The starting design was a 68-residue minibinder whose three helices lay against a largely helical surface of a Streptococcus flagellar hook-associated protein.

Target sequence, possibly a single domain of the protein: MNKEKKLDELREKEAGLFLQEERLLREKRLLENQKENFDWYRSEAQTQLWDSFESYPSSRIFFEQLYSEAFHESNIVSESFLDDLDEINLQKRKLEDDLNDIYHERIRINQTEDKVDGN

Starting binder sequence: MSEELIKAFAEQMKGEGPDARGFEKVLRQAEAQLSKPEELKKDPELKAYLEKQRGVLKSMIRIAELAN

A model of the two together, with the target as the first chain:
């Protein structure tokens, strides 16, 4: 394979990986913003349910069950956000490894090309 | 929450029911998020949570209305 054609193929692959990295960074920021909004919502919702417990002691067992269920379900949502962030970070690390591999391959090809030219 | 349970709580609280305004504020926030289905398609756990919370909040508001 022509060395110049090989270098062109690596440049195109690298450009594609940079576009993927850009998309991952945008997705990560969006997910972080959504988690922040959710954290705000669940804090407010839990406060309103808790104030009901304090206001009506004769119904406390029922309101405690509502509060506990909402708390548990909100933790499931929080874990879903954390799992999604972990997946994005794993994909980002894979991309960084692929970009590093392309960088080193370009150096290797250029070193071989220099020897041929120095003939 | 059943209608029977809602009425039982409202009768227990008759004349001194909770102020619904706090529940209404949180309900509006949940409904605002549910009105954006494209964002929720990526997060079915959030959608399920918000749908359940909407029902609970509506029940609490109805208890407050019947109690007062």
């Amino acid at each position: 394979m022509n060395k110049e054609k090989k270098l062109d193929e690596l440049r195109e692959k690298e450009a594609g990986l940079f576009l993927q990295e850009e998309r991952l960074l945008r997705e990560k920021r969006l997910l972080e913003n959504q988690k922040e909004n959710f954290d705000w919502y669940r804090s407010e919702a839990q406060t309103q349910l808790w104030d009901s417990f304090e206001s009506y002691p004769s119904s406390r067992i029922f309101f405690e069950q509502l509060y506990s269920e909402a708390f548990h379900e909100s933790n499931i949502v929080s874990e879903s956000f954390l799992d999604d962030l972990d997946e994005i970070n794993l994909q980002k690390r894979k991309l960084e490894d692929d970009l590093n591999d392309i960088y080193h391959e370009r150096i290797r090809i250029n070193q071989t090309e220099d020897k041929v030219d120095g003939n | 929450m059943s209608e029977e349970l809602i009425k039982a709580f409202a009768e227990q609280m008759k004349g001194e029911g909770p102020d619904a305004r706090g529940f209404e504020k949180v309900l509006r926030q949940a409904e605002a998020q549910l009105s954006k289905p494209e964002e929720l398609k990526k997060d079915p756990e959030l959608k399920a949570y918000l749908e359940k919370q909407r029902g609970v909040l509506k029940s609490m508001i109805r208890i407050a209305e019947l109690a007062n």

The binder's first helix and adjoining loops covered target Tyr56, Ser59, Phe62 and Phe63. Its second helix ran along the target from Tyr41 to Gln48, and its third reached target Phe38, Tyr41 and the stretch from Phe63 to Ser80. All structures and binding outcomes described here were computational predictions, and none came from an assay. Each variant introduced one binder mutation into the running best, initially the starting design.

The Ala30 to Met variant was predicted to bind less tightly than the running best. Alanine at this second-helix position had rested against target Tyr41. The variant could not be placed reliably, so crowding of that ring by the longer side chain was only a possible explanation.

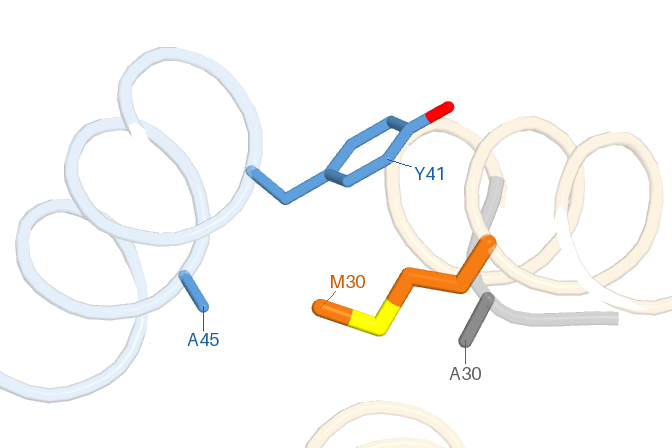
Binder Ala30 to Met near target Tyr41 and Ala45, with the old side chain gray, the new one orange and target residues blue. Throughout, dashed lines are the polar contacts of just the one model drawn; a bond that most other predictions lack is treated as absent in the text.

Given Val26 to Phe, binding was expected to diminish. Valine, a turn earlier in the same helix, had fitted against target Tyr41, Glu44 and Ala45. No dependable arrangement emerged for the variant, although a phenyl ring may have been too bulky for that space.

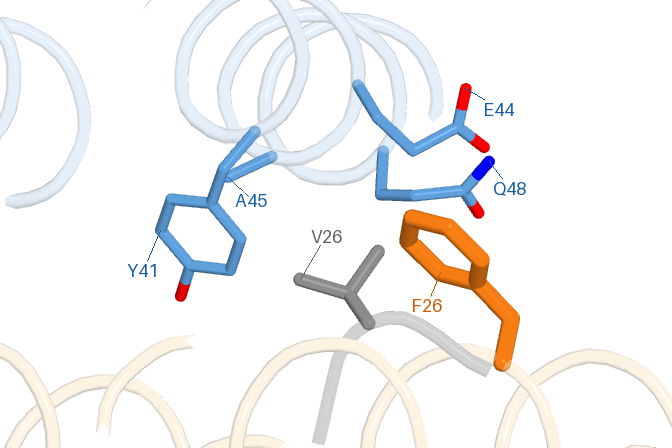
Binder Val26 to Phe, overlaid on the earlier pose, with target Tyr41, Glu44, Ala45 and Gln48.

For Tyr49 to Phe, weaker binding was computed. This third-helix tyrosine had lain among target Phe38, Tyr41, Glu73, Ser74 and Val77. The variant's placement was uncertain, but because the mutation removed only a hydroxyl, that group appeared to be useful in these partly polar surroundings.

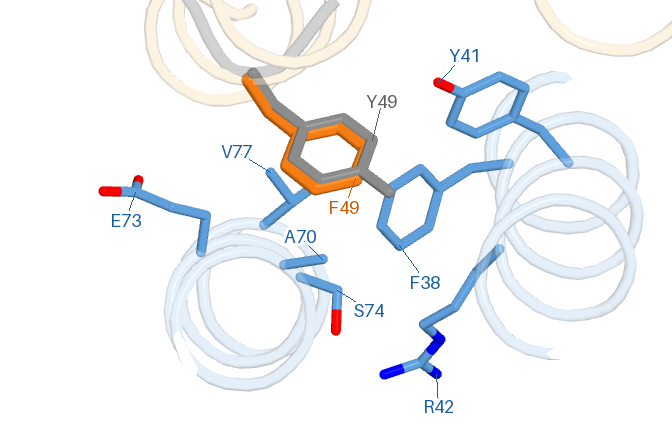
Binder Tyr49 to Phe among target Phe38, Tyr41, Glu73, Ser74 and Val77.

The Val26 to Asn variant was predicted to bind about as tightly as the running best. Asparagine exchanged valine's packing for a backbone hydrogen bond with target Tyr41 and a hydrogen bond to target Gln48, while binder Ala30 and Leu50 lost contact with that tyrosine. Polar gains may have balanced the lost packing, and valine was retained.

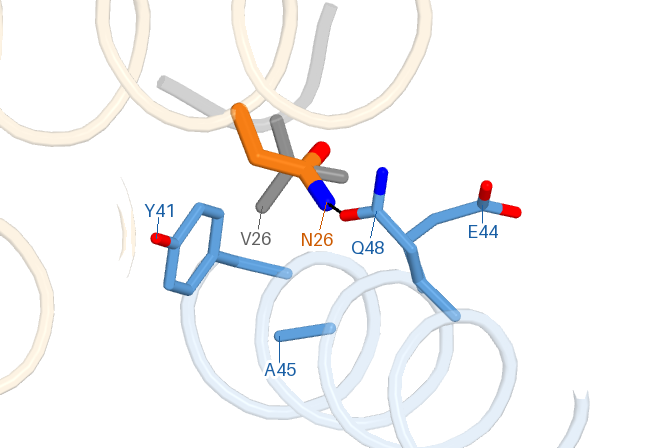
Binder Val26 to Asn beside target Tyr41, Glu44, Ala45 and Gln48.

With Lys52 to Phe, the expected binding was reduced. From the third helix, lysine had formed salt bridges with target Glu69 and Glu73. The variant gave no trustworthy binding geometry, but a large nonpolar ring was plausibly a poor neighbour for these carboxylates.

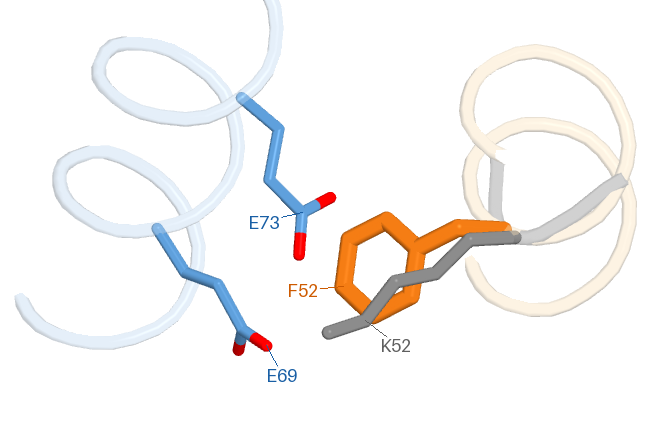
Binder Lys52 to Phe, overlaid on the earlier pose, with target Glu69 and Glu73.

Computed binding was weaker for Phe23 to Glu. The phenylalanine, in the second helix, had leaned on target Gln48. Replacing a broad ring with a charged group probably gave up useful packing, although the modelled complex was too uncertain to show the new contacts.

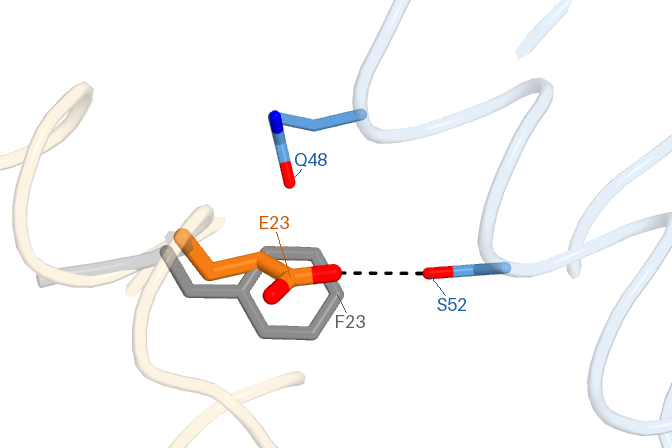
Binder Phe23 to Glu near target Gln48 and Ser52.

The Glu45 to Arg variant was predicted to bind far more tightly than the running best, and the mutation was carried forward. Glutamate, early in the third helix, had touched and hydrogen-bonded to target Ser80, whereas arginine lay against target Ile76. In the preceding binder loop, Lys41 took over the packing and hydrogen bond at target Ser80, and binder Glu39 gained a backbone hydrogen bond to target Gln34. Binder Tyr49 lost contact with target Val77. The benefit may have come from better seating of the loop and from reversing a negative charge near an acidic target helix.

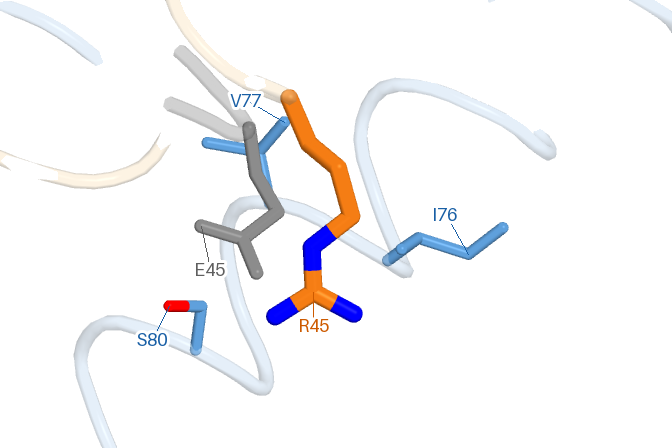
Binder Glu45 to Arg beside target Ile76, Val77 and Ser80.

Given Leu57 to Phe, binding was expected to improve, and this mutation joined Arg45 in the running best. Leucine in the third helix had only grazed target Tyr41. Phenylalanine reached target Ala45, Gln48 and Leu49, and binder Met60 also came against that leucine. The larger ring apparently filled a mostly nonpolar space that had been underused.

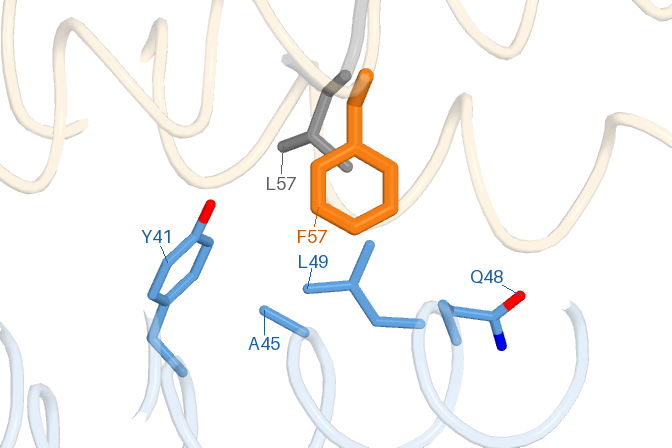
Binder Leu57 to Phe with target Tyr41, Ala45, Gln48 and Leu49.

For Met60 to Leu, computed binding was essentially unaltered, and methionine was kept. This third-helix position switched its contact from target Leu49 to target Phe62 and Phe63, while binder Gly17 gained a backbone hydrogen bond to target Tyr56. One hydrophobic arrangement seemed to serve about as well as the other.

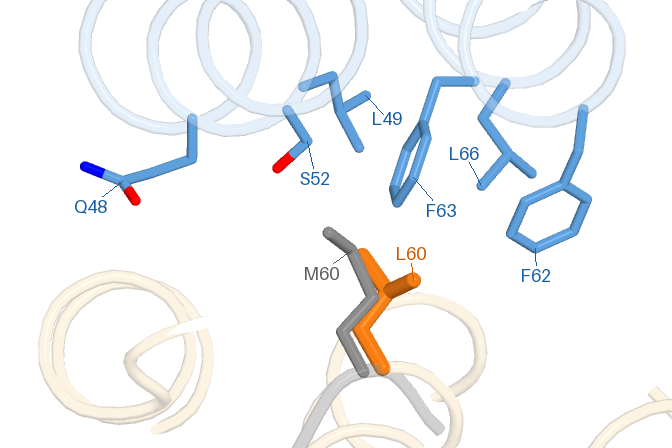
Binder Met60 to Leu among target Leu49, Phe62, Phe63 and Leu66.

The Phe23 to Asn variant was modelled as binding less tightly than the running best. Asparagine only brushed target Gln48 and Ser52, and binder Arg45 left target Ile76 to hydrogen-bond with target Ser80. Since a neutral amide also fared poorly, the earlier glutamate result probably reflected loss of the ring and not just added charge.

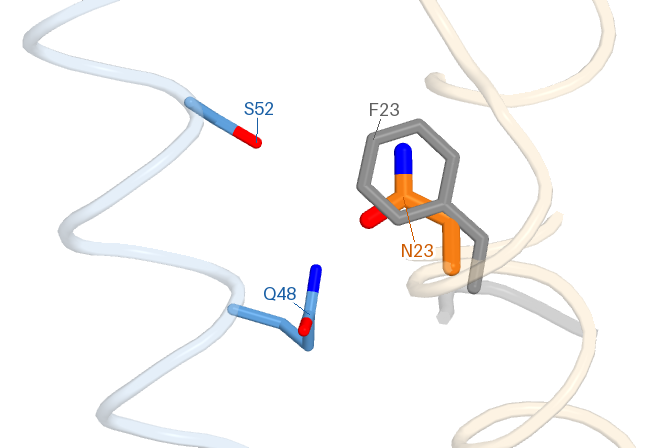
Binder Phe23 to Asn near target Gln48 and Ser52.

With Gln53 to Glu, diminished binding was expected. Glutamate preserved this third-helix position's packing against target Tyr41 and added a hydrogen bond to it, but binder Met60 lost contact with target Leu49. The cost of partly burying a negative charge may have outweighed the new bond.

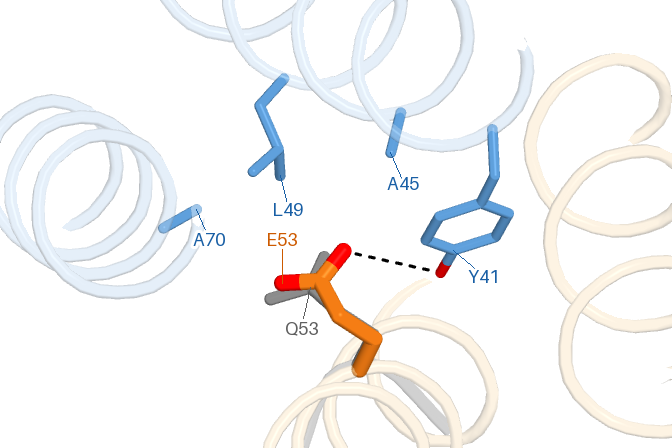
Binder Gln53 to Glu with target Tyr41, Ala45, Leu49 and Ala70.

Computed binding was about the same for Gln29 to Met, which was not adopted. Glutamine in the second helix had touched target Tyr41. Methionine extended that contact to target Trp40 and Glu44, and binder Lys25 formed a salt bridge with the latter. The contacts did not explain why these additions brought no advantage.

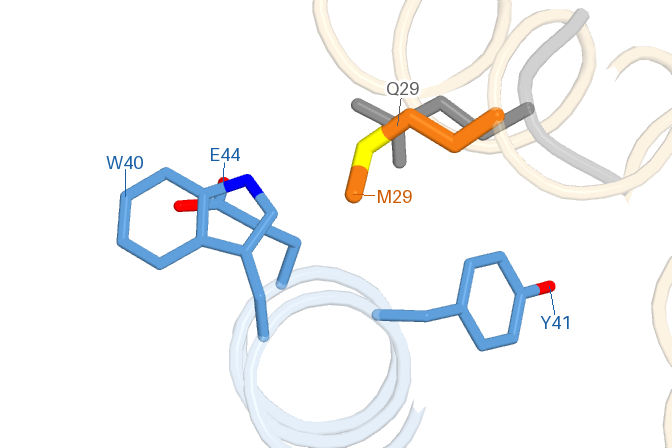
Binder Gln29 to Met beside target Trp40, Tyr41 and Glu44.

The Tyr49 to Phe variant, now made with Arg45 and Phe57 in the binder, was again predicted to bind less tightly than the running best. Either ring contacted target Phe38, Tyr41, Ala70, Glu73 and Ser74, and binder Lys25 gained a salt bridge to target Glu44. The preserved packing pointed again to the hydroxyl, though no specific hydrogen bond accounted for its effect.

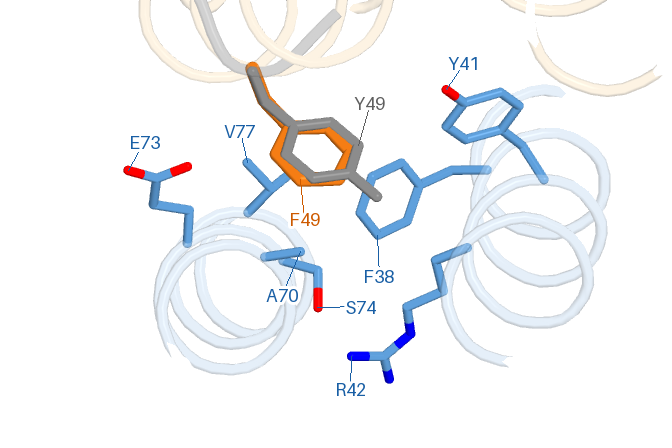
Binder Tyr49 to Phe among target Phe38, Tyr41, Ala70, Glu73 and Ser74.

Given Phe23 to Leu, binding was expected to fall sharply. Leucine made scant contact with target Gln48, the binder shifted, and binder Lys41 lost its packing against target Leu31 and Ser80 along with its hydrogen bond to the serine. Hydrophobicity alone thus appeared insufficient, and the flat ring may have helped set the orientation of the whole binder.

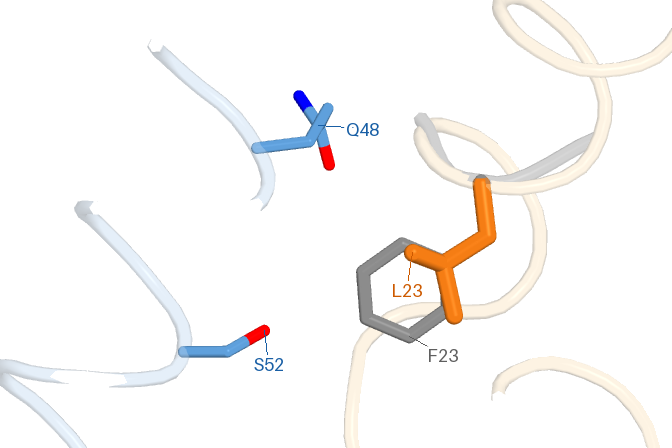
Binder Phe23 to Leu near target Gln48 and Ser52.

For Arg45 to Met, weaker binding was computed. Where arginine had packed against target Ile76, methionine only skimmed target Ile76, Val77 and Ser80, and binder Lys41 lost its hold on target Leu31 and Ser80. Contacts regained by binder Gly17 with target Tyr56 and binder Tyr49 with target Val77 did not compensate. This suggested that arginine's charged head offered something a long neutral chain could not.

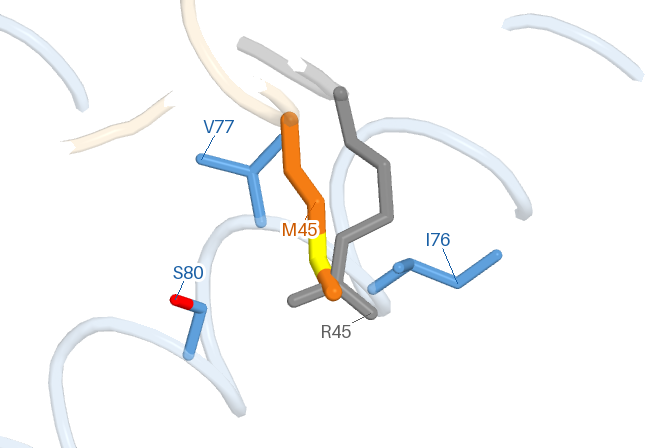
Binder Arg45 to Met beside target Ile76, Val77 and Ser80.

The Lys52 to Asn variant was predicted to bind roughly as tightly as the running best, and lysine stayed. The salt bridges to target Glu69 and Glu73 gave way to a marginal contact with the latter, and binder Met60 separated from target Leu49. The bridges therefore seemed dispensable, making bulk or nonpolar character the likelier cause of the earlier phenylalanine result.

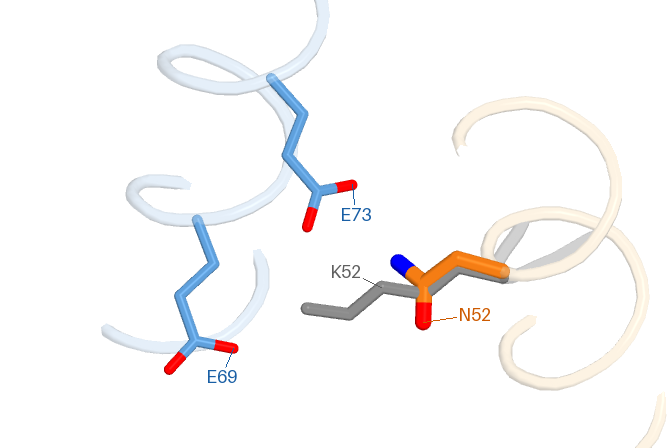
Binder Lys52 to Asn with target Glu69 and Glu73.

With Val26 to Trp, the expected binding was greatly diminished. Tryptophan kept valine's partners, added target Trp40 and Gln48, and made a backbone hydrogen bond to target Tyr41, but binder Phe57 lost contact with target Gln48. Together with the phenylalanine and asparagine variants, this suggested a site suited to compact residues, where a large ring disturbed neighbouring packing.

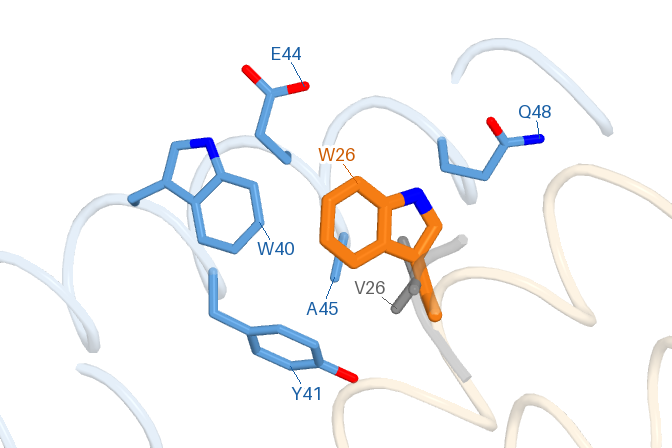
Binder Val26 to Trp among target Trp40, Tyr41, Glu44, Ala45 and Gln48.

For Ala30 to Met, repeated on the current running best, computed binding was again weaker. Methionine gave up alanine's contact with target Tyr41 and hardly reached target Ala45. Binder Val26 and Gln29 also came away from the tyrosine as binder Leu46 met it, and binder Lys41 lost target Leu31. Alanine's small size probably allowed the second helix to sit close.

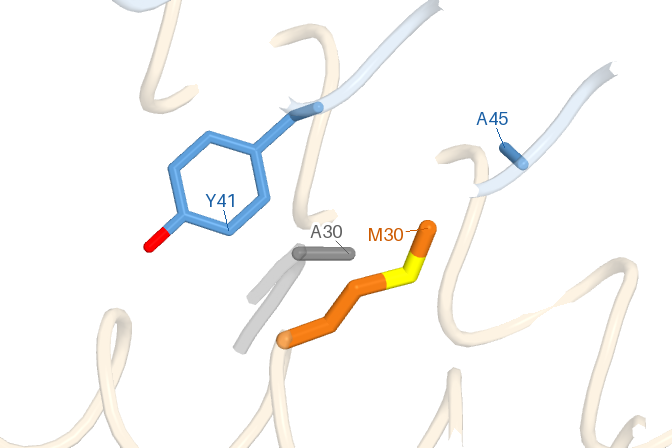
Binder Ala30 to Met near target Tyr41 and Ala45.

The Glu16 to Lys variant was predicted to bind about as tightly as the running best and was not kept. Either residue at this loop position made a backbone hydrogen bond to target Tyr56, although binder Met60 lost contact with target Leu49 in the variant. An interaction through the main chain would plausibly tolerate reversal of the side chain's charge.

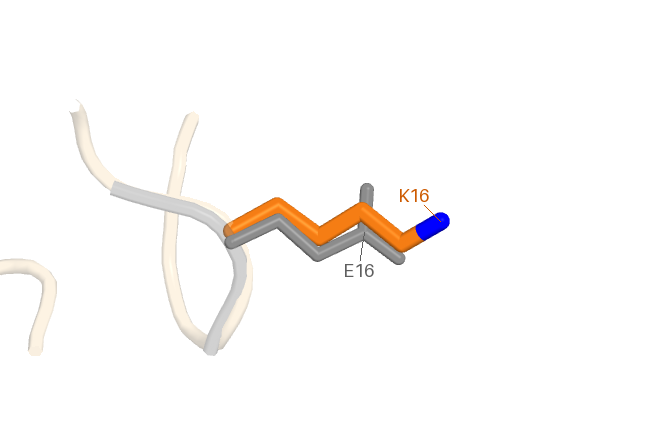
Binder Glu16 to Lys, with no target residue near enough to be drawn.

The best design overall carried Glu45 to Arg and Leu57 to Phe. Its interface was modelled with confidence, and its predicted binding was far better than that of the starting design.

Final binder sequence: MSEELIKAFAEQMKGEGPDARGFEKVLRQAEAQLSKPEELKKDPRLKAYLEKQRGVFKSMIRIAELAN

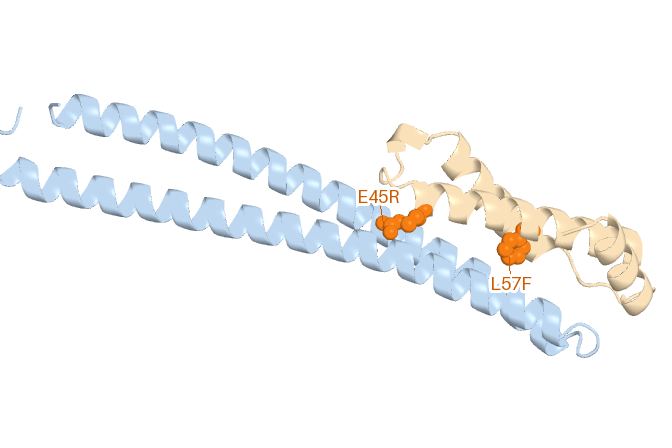
The whole final complex, with the target pale blue, the binder pale orange and the mutated binder side chains Arg45 and Phe57 as orange spheres.

Taken together, the predictions favored a binder that covered the target surface from Phe38 to Leu49 with side chains matched to the available space. On the binder, this meant phenylalanine at position 57 against target Ala45, Gln48 and Leu49, phenylalanine at 23 against target Gln48, and tyrosine with its hydroxyl at 49. Facing target Tyr41, it meant a compact valine or asparagine at binder position 26 and alanine at 30. At one end of the interface, arginine was favored at binder position 45, with binder Lys41 engaging target Ser80 and Asp84. At the other, binder Met1, Leu5, Phe9 and Met13 covered the aromatic patch of target Tyr56, Phe62 and Phe63, although no variant tested their contribution.

The predictions tolerated lysine at binder position 16, methionine at 29, asparagine at 52 and leucine at 60. They argued against bulky residues at 26 and 30, loss of the ring at 23, phenylalanine at 49 or 52, methionine at 45, and glutamate at 45 or 53.